# Design review: a nanobody against a Terriglobia SCP domain-containing protein

The target was an SCP domain-containing protein from Terriglobia.

Target sequence, possibly a single domain: MWFARLFLLAAFVQAQPQPWAEMVAAHNAVRAKLSLPPLTWSDKLAAVARDWANTLVERNQFVHRPKSMYGENLFEIDGAPATPDQVVKNWASEAANYDYPSNKCKGVCGHYTQIVWRDTKEIGCGVARKGRREVWVCNYHPPGNWVGQRPY

Starting nanobody, numbered sequentially along the chain: QVQLVESGGGLVQAGDSLRLSCAASGRTVDVIALGWFRQALGKEREFVAVILVIGDSTYYTDSVKGRFTISRDNAKNTVYLQMNSLKPEDTAVYYCARRDEEPDDDGEGHVDTNYWGQGTQVTVSS

Structure prediction before any mutation:
């Protein structure tokens, strides 16, 4: 039991393992309820997302990447770190605002509609922390959320 | 006021080619993507192809890969869809779409805006 505690202390020195398996799984759990094809992870998109997350924390900003070729979901929290499941549940909760028959949104729906965008194939995400602030970025290819187009 | 006008549709036979054009008028700054979508009778509109302005990279839905080519001519503010080896299942109204980036209301961030054409009919008989 002493050696198990030592390994846990070494884990405090390491950043949490990359969360992308859990991010992909959480996205695909939402998509599976609609019988949508699963997303696959892209290291290229993840590098783009990580770069933007780092920029947002360093500059104390919360805005979409300018001139982005990809779909993009952003999440921020101040305080306790988020988990992938919490981040995706927060984005997917916008389903309550979305009316599929009319393709209309009451409030904000764009995080959810990107998650369930049928023609999007790939996802890559990154997370950055500075102090108590944490920013999550996911990028999607091909981009979703063409206004006037149903997500599925 | 951005307007997108498609042309080049028509009635053709299976195996034929058509070239669709989409001419844009109005503002031409901050364009980030141009695309083609199609809607067959009784079906939802579906993605066909996109060209991203930065890098001119392209992406196609699986059913048209190798047969359709999207391209653009910046000088003419026009996007094209070359459709080869047409099949009856390609029969649809084809819509041009353009994605622009605009500053958001505080001027520090950006939001995307979309424009749609009125559509041009493509009919492929067997």
């Amino acid at each position: 039991m002493w050696f198990a505690r030592l390994f846990l202390l070494a884990a405090f020195v390491q950043a949490q393992p990359q969360p992308w398996a859990e991010m992909v799984a959480a996205h695909n759990a939402v998509r599976a309820k609609l019988s949508l094809p699963p997303l696959t992870w892209s290291d290229k998109l993840a590098a783009v997302a990580r770069d933007w997350a780092n920029t947002l924390v360093e500059r104390n900003q919360f805005v979409h990447r300018p001139k982005s070729m990809y779909g993009e979901n952003l999440f921020e929290i101040d305080g306790a770190p988020a988990t992938p499941d919490q981040v995706v549940k927060n984005w997917a909760s916008e389903a309550a605002n979305y009316d599929y028959p009319s393709n209309k949104c009451k409030g904000v729906c764009g995080h959810y509609t990107q998650i369930v965008w049928r023609d999007t194939k790939e996802i890559g995400c990154g997370v950055a922390r500075k102090g108590r602030r944490e920013v999550w970025v996911c990028n999607y290819h091909p981009p979703g959320n063409w206004v006037g187009q149903r997500p599925y | 006021q951005v307007q997108l006008v498609e042309s080049g549709g028509g009635l053709v036979q299976a195996g034929d080619s058509l070239r669709l054009s989409c001419a844009a008028s109005g503002r031409t700054v901050d364009v980030i993507a141009l695309g083609w979508f199609r809607q067959a009778l009784g079906k939802e509109r579906e993605f066909v192809a996109v060209i991203l302005v930065i890098g001119d990279s392209t992406y196609y839905t699986d059913s048209v890969k190798g047969r359709f080519t999207i391209s653009r001519d910046n000088a003419k503010n026009t996007v094209y869809l070359q459709m080869n080896s047409l099949k009856p299942e390609d029969t649809a109204v084809y819509y041009c779409a353009r994605r622009d980036e605009e500053p958001d209301d505080d001027g520090e961030g950006h939001v995307d805006t979309n424009y749609w054409g009125q559509g041009t009919q493509v009919t492929v008989s067997s």

Every structure and binding outcome described here was predicted by computation, and none was measured in an assay.

## Design 1: H110Y

The H110Y change in CDR3 was predicted to hurt binding. Both histidine and tyrosine rested against target P66, so the larger ring found no new partner, and the contacts did not explain the loss. The starting nanobody remained the template.

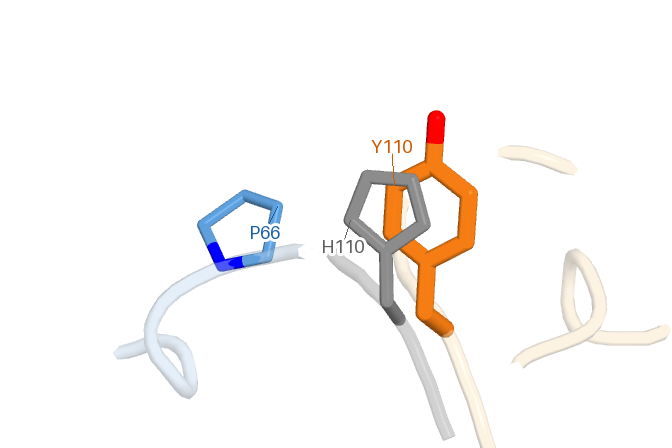
H110Y beside target P66, with the old side chain in gray, the new one in orange and the target in blue. Only one of the repeated predictions is pictured each time, with dashes for its possible hydrogen bonds; only those that persist from model to model count as bonds in the text.

## Design 2: Y59R

Once Y59R was in CDR2, predicted affinity was far lower. Y59 had lain against target P142, whereas the variant could not be placed reliably on the target. Aromatic rings pair well with proline, and a flexible, charged arginine was probably a poor replacement.

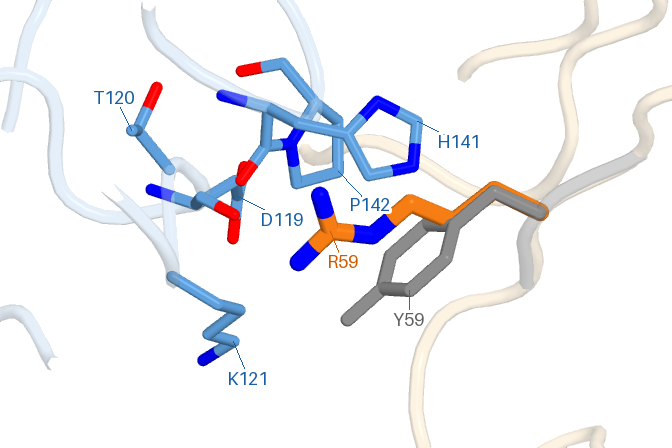
Y59R laid onto the template's pose, near target D119, K121, H141 and P142.

## Design 3: E101L

The effect of E101L on modelled binding was severely detrimental. In CDR3, E101 had touched target P66 and K67, forming both a salt bridge with K67 and a hydrogen bond to its backbone. A leucine side chain can make neither bond, which may explain why no dependable binding pose emerged.

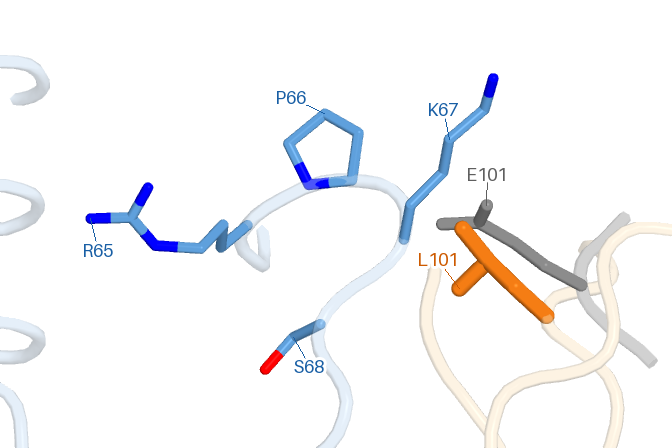
E101L beside target R65, P66, K67 and S68.

## Design 4: I32P+R99P

In silico, I32P+R99P sharply lowered affinity for the target. I32 in CDR1 had leaned on target K67, while R99 in CDR3 had met target W146 and hydrogen-bonded to the G144 backbone. The variant's placement was uncertain. Proline restricts the backbone and might have distorted either loop, but the two effects could not be separated.

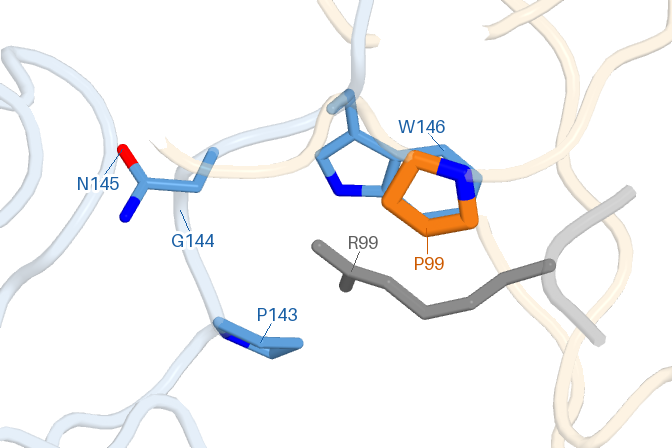
R99P laid onto the template's pose, near target P143, G144, N145 and W146.

## Design 5: R99I

For the R99I variant, predicted binding deteriorated greatly. Replacing R99 alone was enough to leave the complex without a convincing pose. Isoleucine is hydrophobic, but it lacks arginine's reach and cannot donate a side-chain hydrogen bond to target G144, suggesting that nonpolar bulk near target W146 was insufficient.

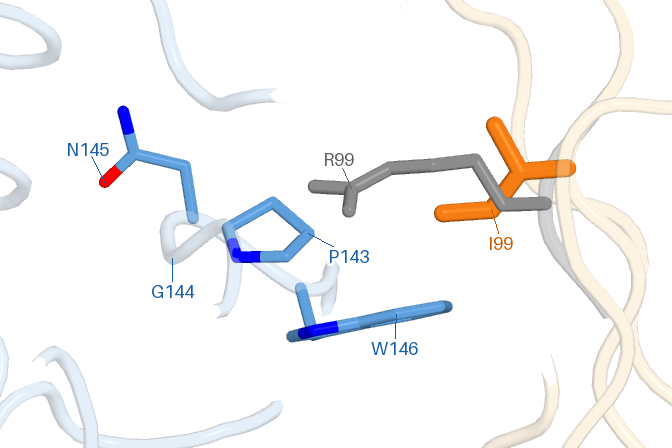
R99I beside target P143, G144, N145 and W146.

## Design 6: G109Q

The computed binding outcome for G109Q, compared with the template, was a wash. G109 in CDR3 had only grazed target V63, and glutamine found no lasting partner. Binder I32 gained contact with target M69, and binder L52 with target H141, without evident benefit. The substitution was not kept.

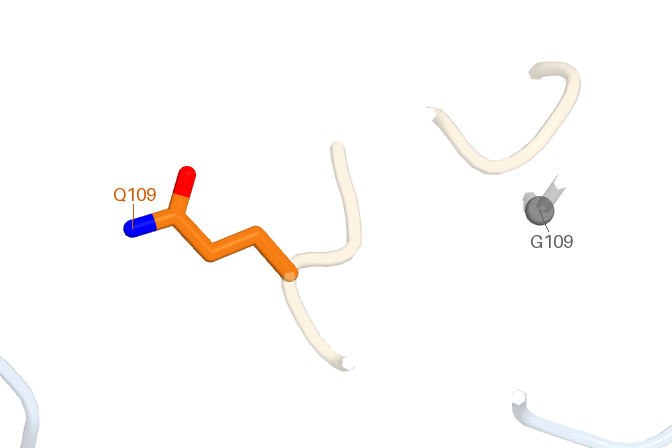
G109Q with the old binder laid onto the new pose and no target residue close enough to draw.

## Design 7: I54F

The I54F change in CDR2 was about neutral for predicted binding. Phenylalanine settled against target K67 and M69, which isoleucine had merely brushed, and binder L52 reached target P143. The site apparently had room for a ring without rewarding it, so the template kept I54.

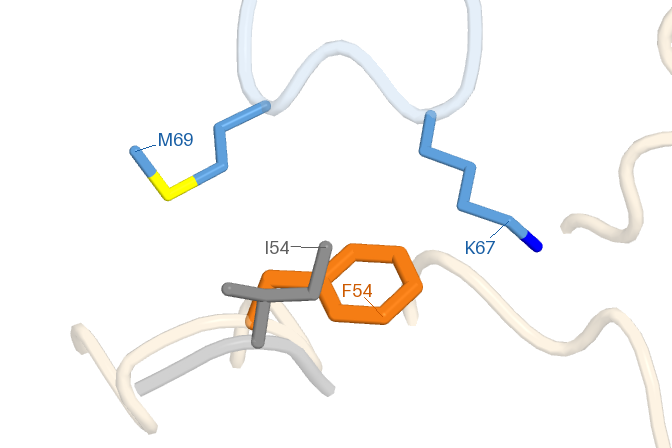
I54F beside target K67 and M69.

## Design 8: L52P+Y59Q

With L52P+Y59Q in the sequence, expected affinity was much lower. These CDR2 residues had contacted target M69 and P142, respectively, and the variant had no trustworthy pose. Losing the tyrosine ring may have mattered, as with Y59R, but proline could also have disturbed the local backbone.

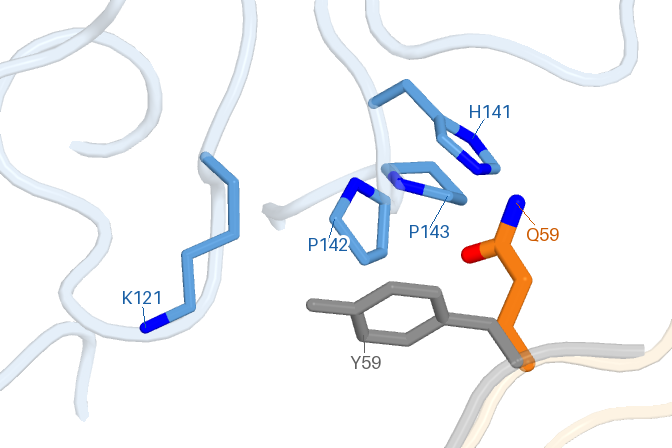
Y59Q laid onto the template's pose, near target K121, H141, P142 and P143.

## Design 9: G107D+V111I

The effect of G107D+V111I on predicted binding was favorable. Neither CDR3 position had engaged the target consistently before. Now the pose shifted: D107 lay against target F62 and hydrogen-bonded to target H111, while I111 met target G110 and N145.

The binder's G109 backbone also bonded to target H111. Binder H110 left target P66 for H64 and made a backbone-to-backbone hydrogen bond with target E72. A new hydrogen-bond acceptor and a slightly larger hydrophobic group seemed together to seat more of the loop. This design became the template.

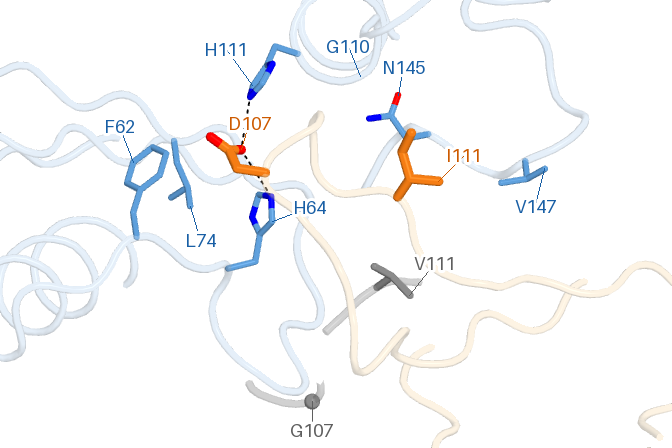
G107D+V111I near target F62, G110, H111 and N145, with the old binder laid onto the new pose.

## Design 10: R98K

In silico, R98K lowered affinity steeply. R98 in CDR3 had only skimmed target W146, and lysine was similarly marginal against W146 and V147. Binder I32 also lost its contact with target K67. These small differences hardly explained so large a drop; arginine may have supported the binder's own loop structure.

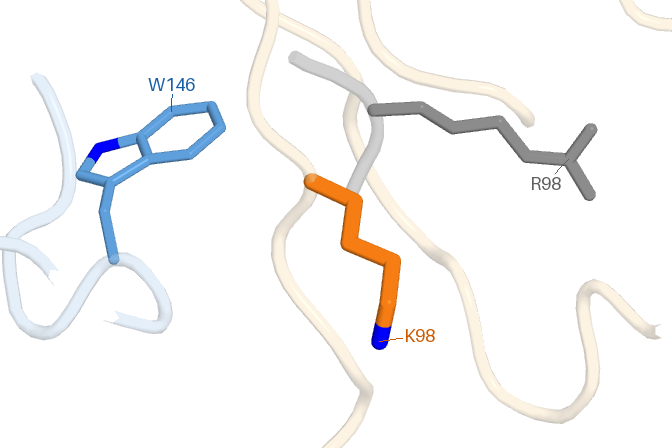
R98K beside target W146.

## Design 11: D107G

For the D107G variant, modelled binding deteriorated. Restoring glycine removed the contacts with target F62 and H111, and the pose shifted. Binder H110 returned to target P66, the G109 and H110 backbones lost their bonds to target H111 and E72, and binder I32 left target K67. Because I111 stayed in place, this reversal indicated that D107 itself contributed, and the template retained it.

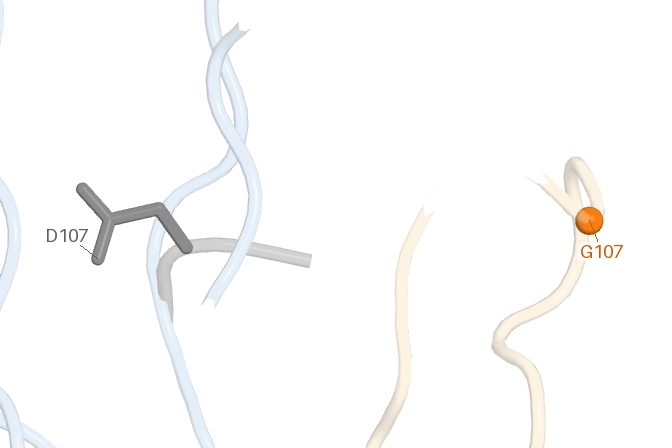
D107G with the old binder laid onto the new pose and no target residue close enough to draw.

## Design 12: G109M

The predicted binding outcome for G109M, relative to the template, was a loss. Methionine reached target V108 but gave up glycine's backbone bond to target H111, and neighboring binder H110 lost its bonds to target E72 and N145. Since G109Q had been tolerated earlier, glycine's small size or flexibility probably mattered only after the loop had moved.

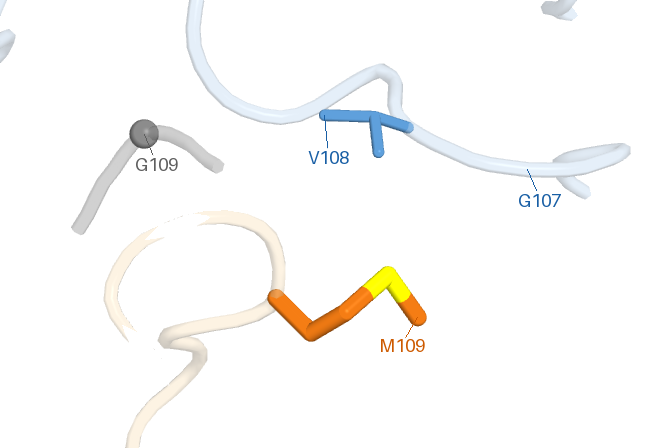
G109M near target G107 and V108, with the old binder laid onto the new pose.

## Design 13: E101M

The E101M change was computed to hurt binding. Methionine preserved the packing against target P66 and K67, but neither the salt bridge nor the hydrogen bond. The penalty was milder than for E101L, though on a different template, and both results pointed to the value of the carboxylate.

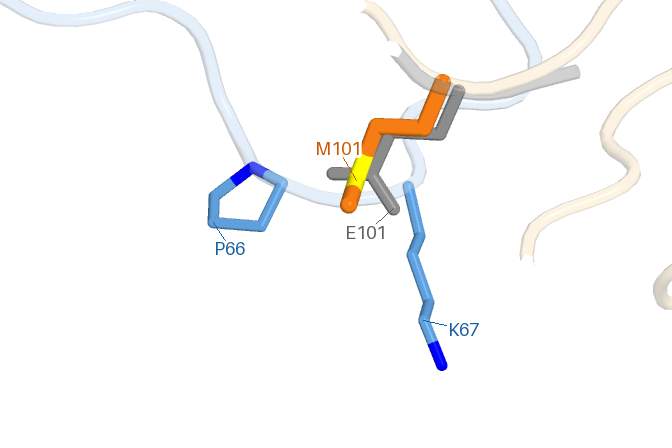
E101M beside target P66 and K67.

## Design 14: R98T+G109N

Once R98T+G109N was introduced, predicted affinity was lower. T98, like arginine, scarcely reached target W146. N109 grazed target V108 and lost the backbone bond to target H111. Binder H110 again let go of target E72 and N145, although binder I32 gained target M69. The pattern resembled G109M, but either substitution could have been responsible.

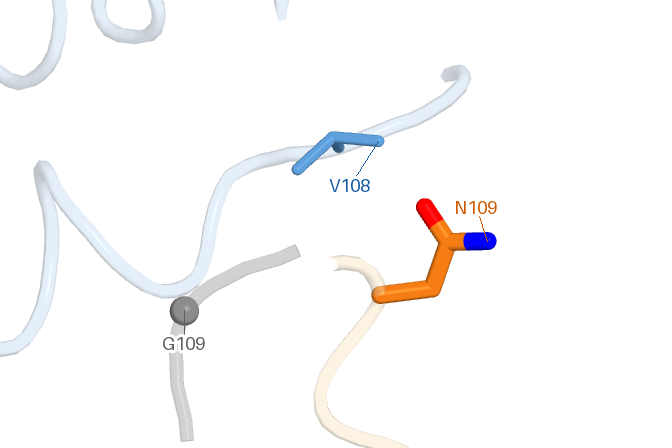
G109N near target V108, with the old binder laid onto the new pose.

## Design 15: L52G

The effect of L52G on computed binding was favorable. Leucine had pressed against target M69, which glycine hardly touched. In the shifted pose, binder V50 and S57 took up M69, and binder I54 moved from M69 to target K67. Removing bulk apparently let CDR2 fit better, despite the loss of the salt bridge from binder E44 to target R150 and the bond from binder R45 to the target G148 backbone. L52G joined the template.

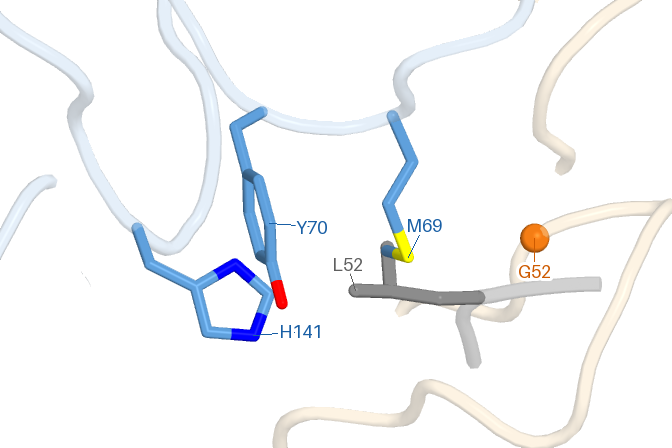
L52G beside target M69, Y70 and H141.

## Design 16: L34F

In silico, L34F in CDR1 raised affinity for the target. Both side chains made only glancing contact with target W146, so the benefit was probably indirect, perhaps through packing inside the nanobody. Binder R45 regained its bond to target G148 and met Q149, while binder R99 added a bond to the target N145 backbone. Contacts from binder R99 to target P143 and binder Y115 to target V147 disappeared. L34F was kept.

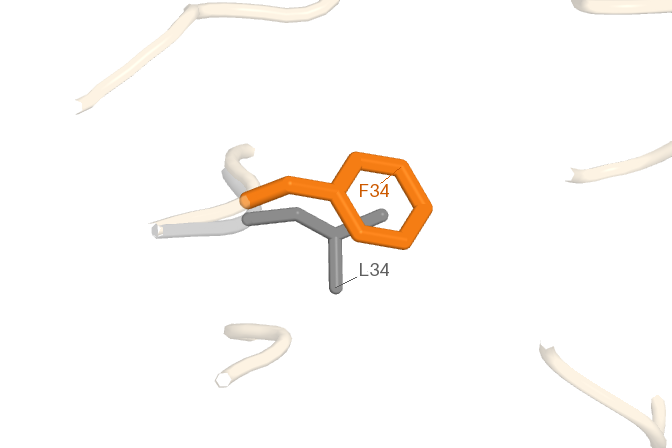
L34F, with no target residue close enough to draw.

## The final design

The best design carried L34F+L52G+G107D+V111I and was predicted to bind far better than the starting nanobody, with a confidently modelled interface.

Final sequence: QVQLVESGGGLVQAGDSLRLSCAASGRTVDVIAFGWFRQALGKEREFVAVIGVIGDSTYYTDSVKGRFTISRDNAKNTVYLQMNSLKPEDTAVYYCARRDEEPDDDDEGHIDTNYWGQGTQVTVSS

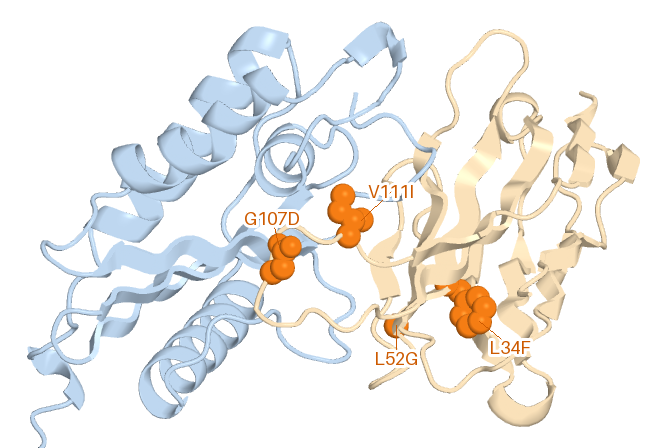
The final complex, with the target in pale blue, the binder in pale orange and the substituted side chains as orange spheres.

## What this target wants from a binder

The predictions favored surrounding target W146 with binder F37, V50, A97, R99 and N114, while R45, R99, N114 and W116 hydrogen-bonded to the backbone of the same target loop. Only R99 was varied among these, and it appeared to need a long hydrogen-bond donor. Elsewhere, the models preferred an acidic side chain at binder position 101, facing target K67, and an aromatic one at 59, against target P142.

Predicted gains came with glycine at binder position 52, phenylalanine at 34, and aspartate at 107 alongside isoleucine at 111, whose separate contribution was not established. D107, G109 and H110 were no longer among the main contacts in the final complex, where binder E108 met target F62, H64 and L74, so loop shape may have mattered more than any single bond.

The predictions argued against hydrophobic replacements for binder R99 or E101, against losing Y59, and against enlarging G109 once CDR3 had shifted. Both proline-containing pairs fared badly, as did the conservative R98K. Extra packing alone, as with I54F, did not ensure better predicted binding.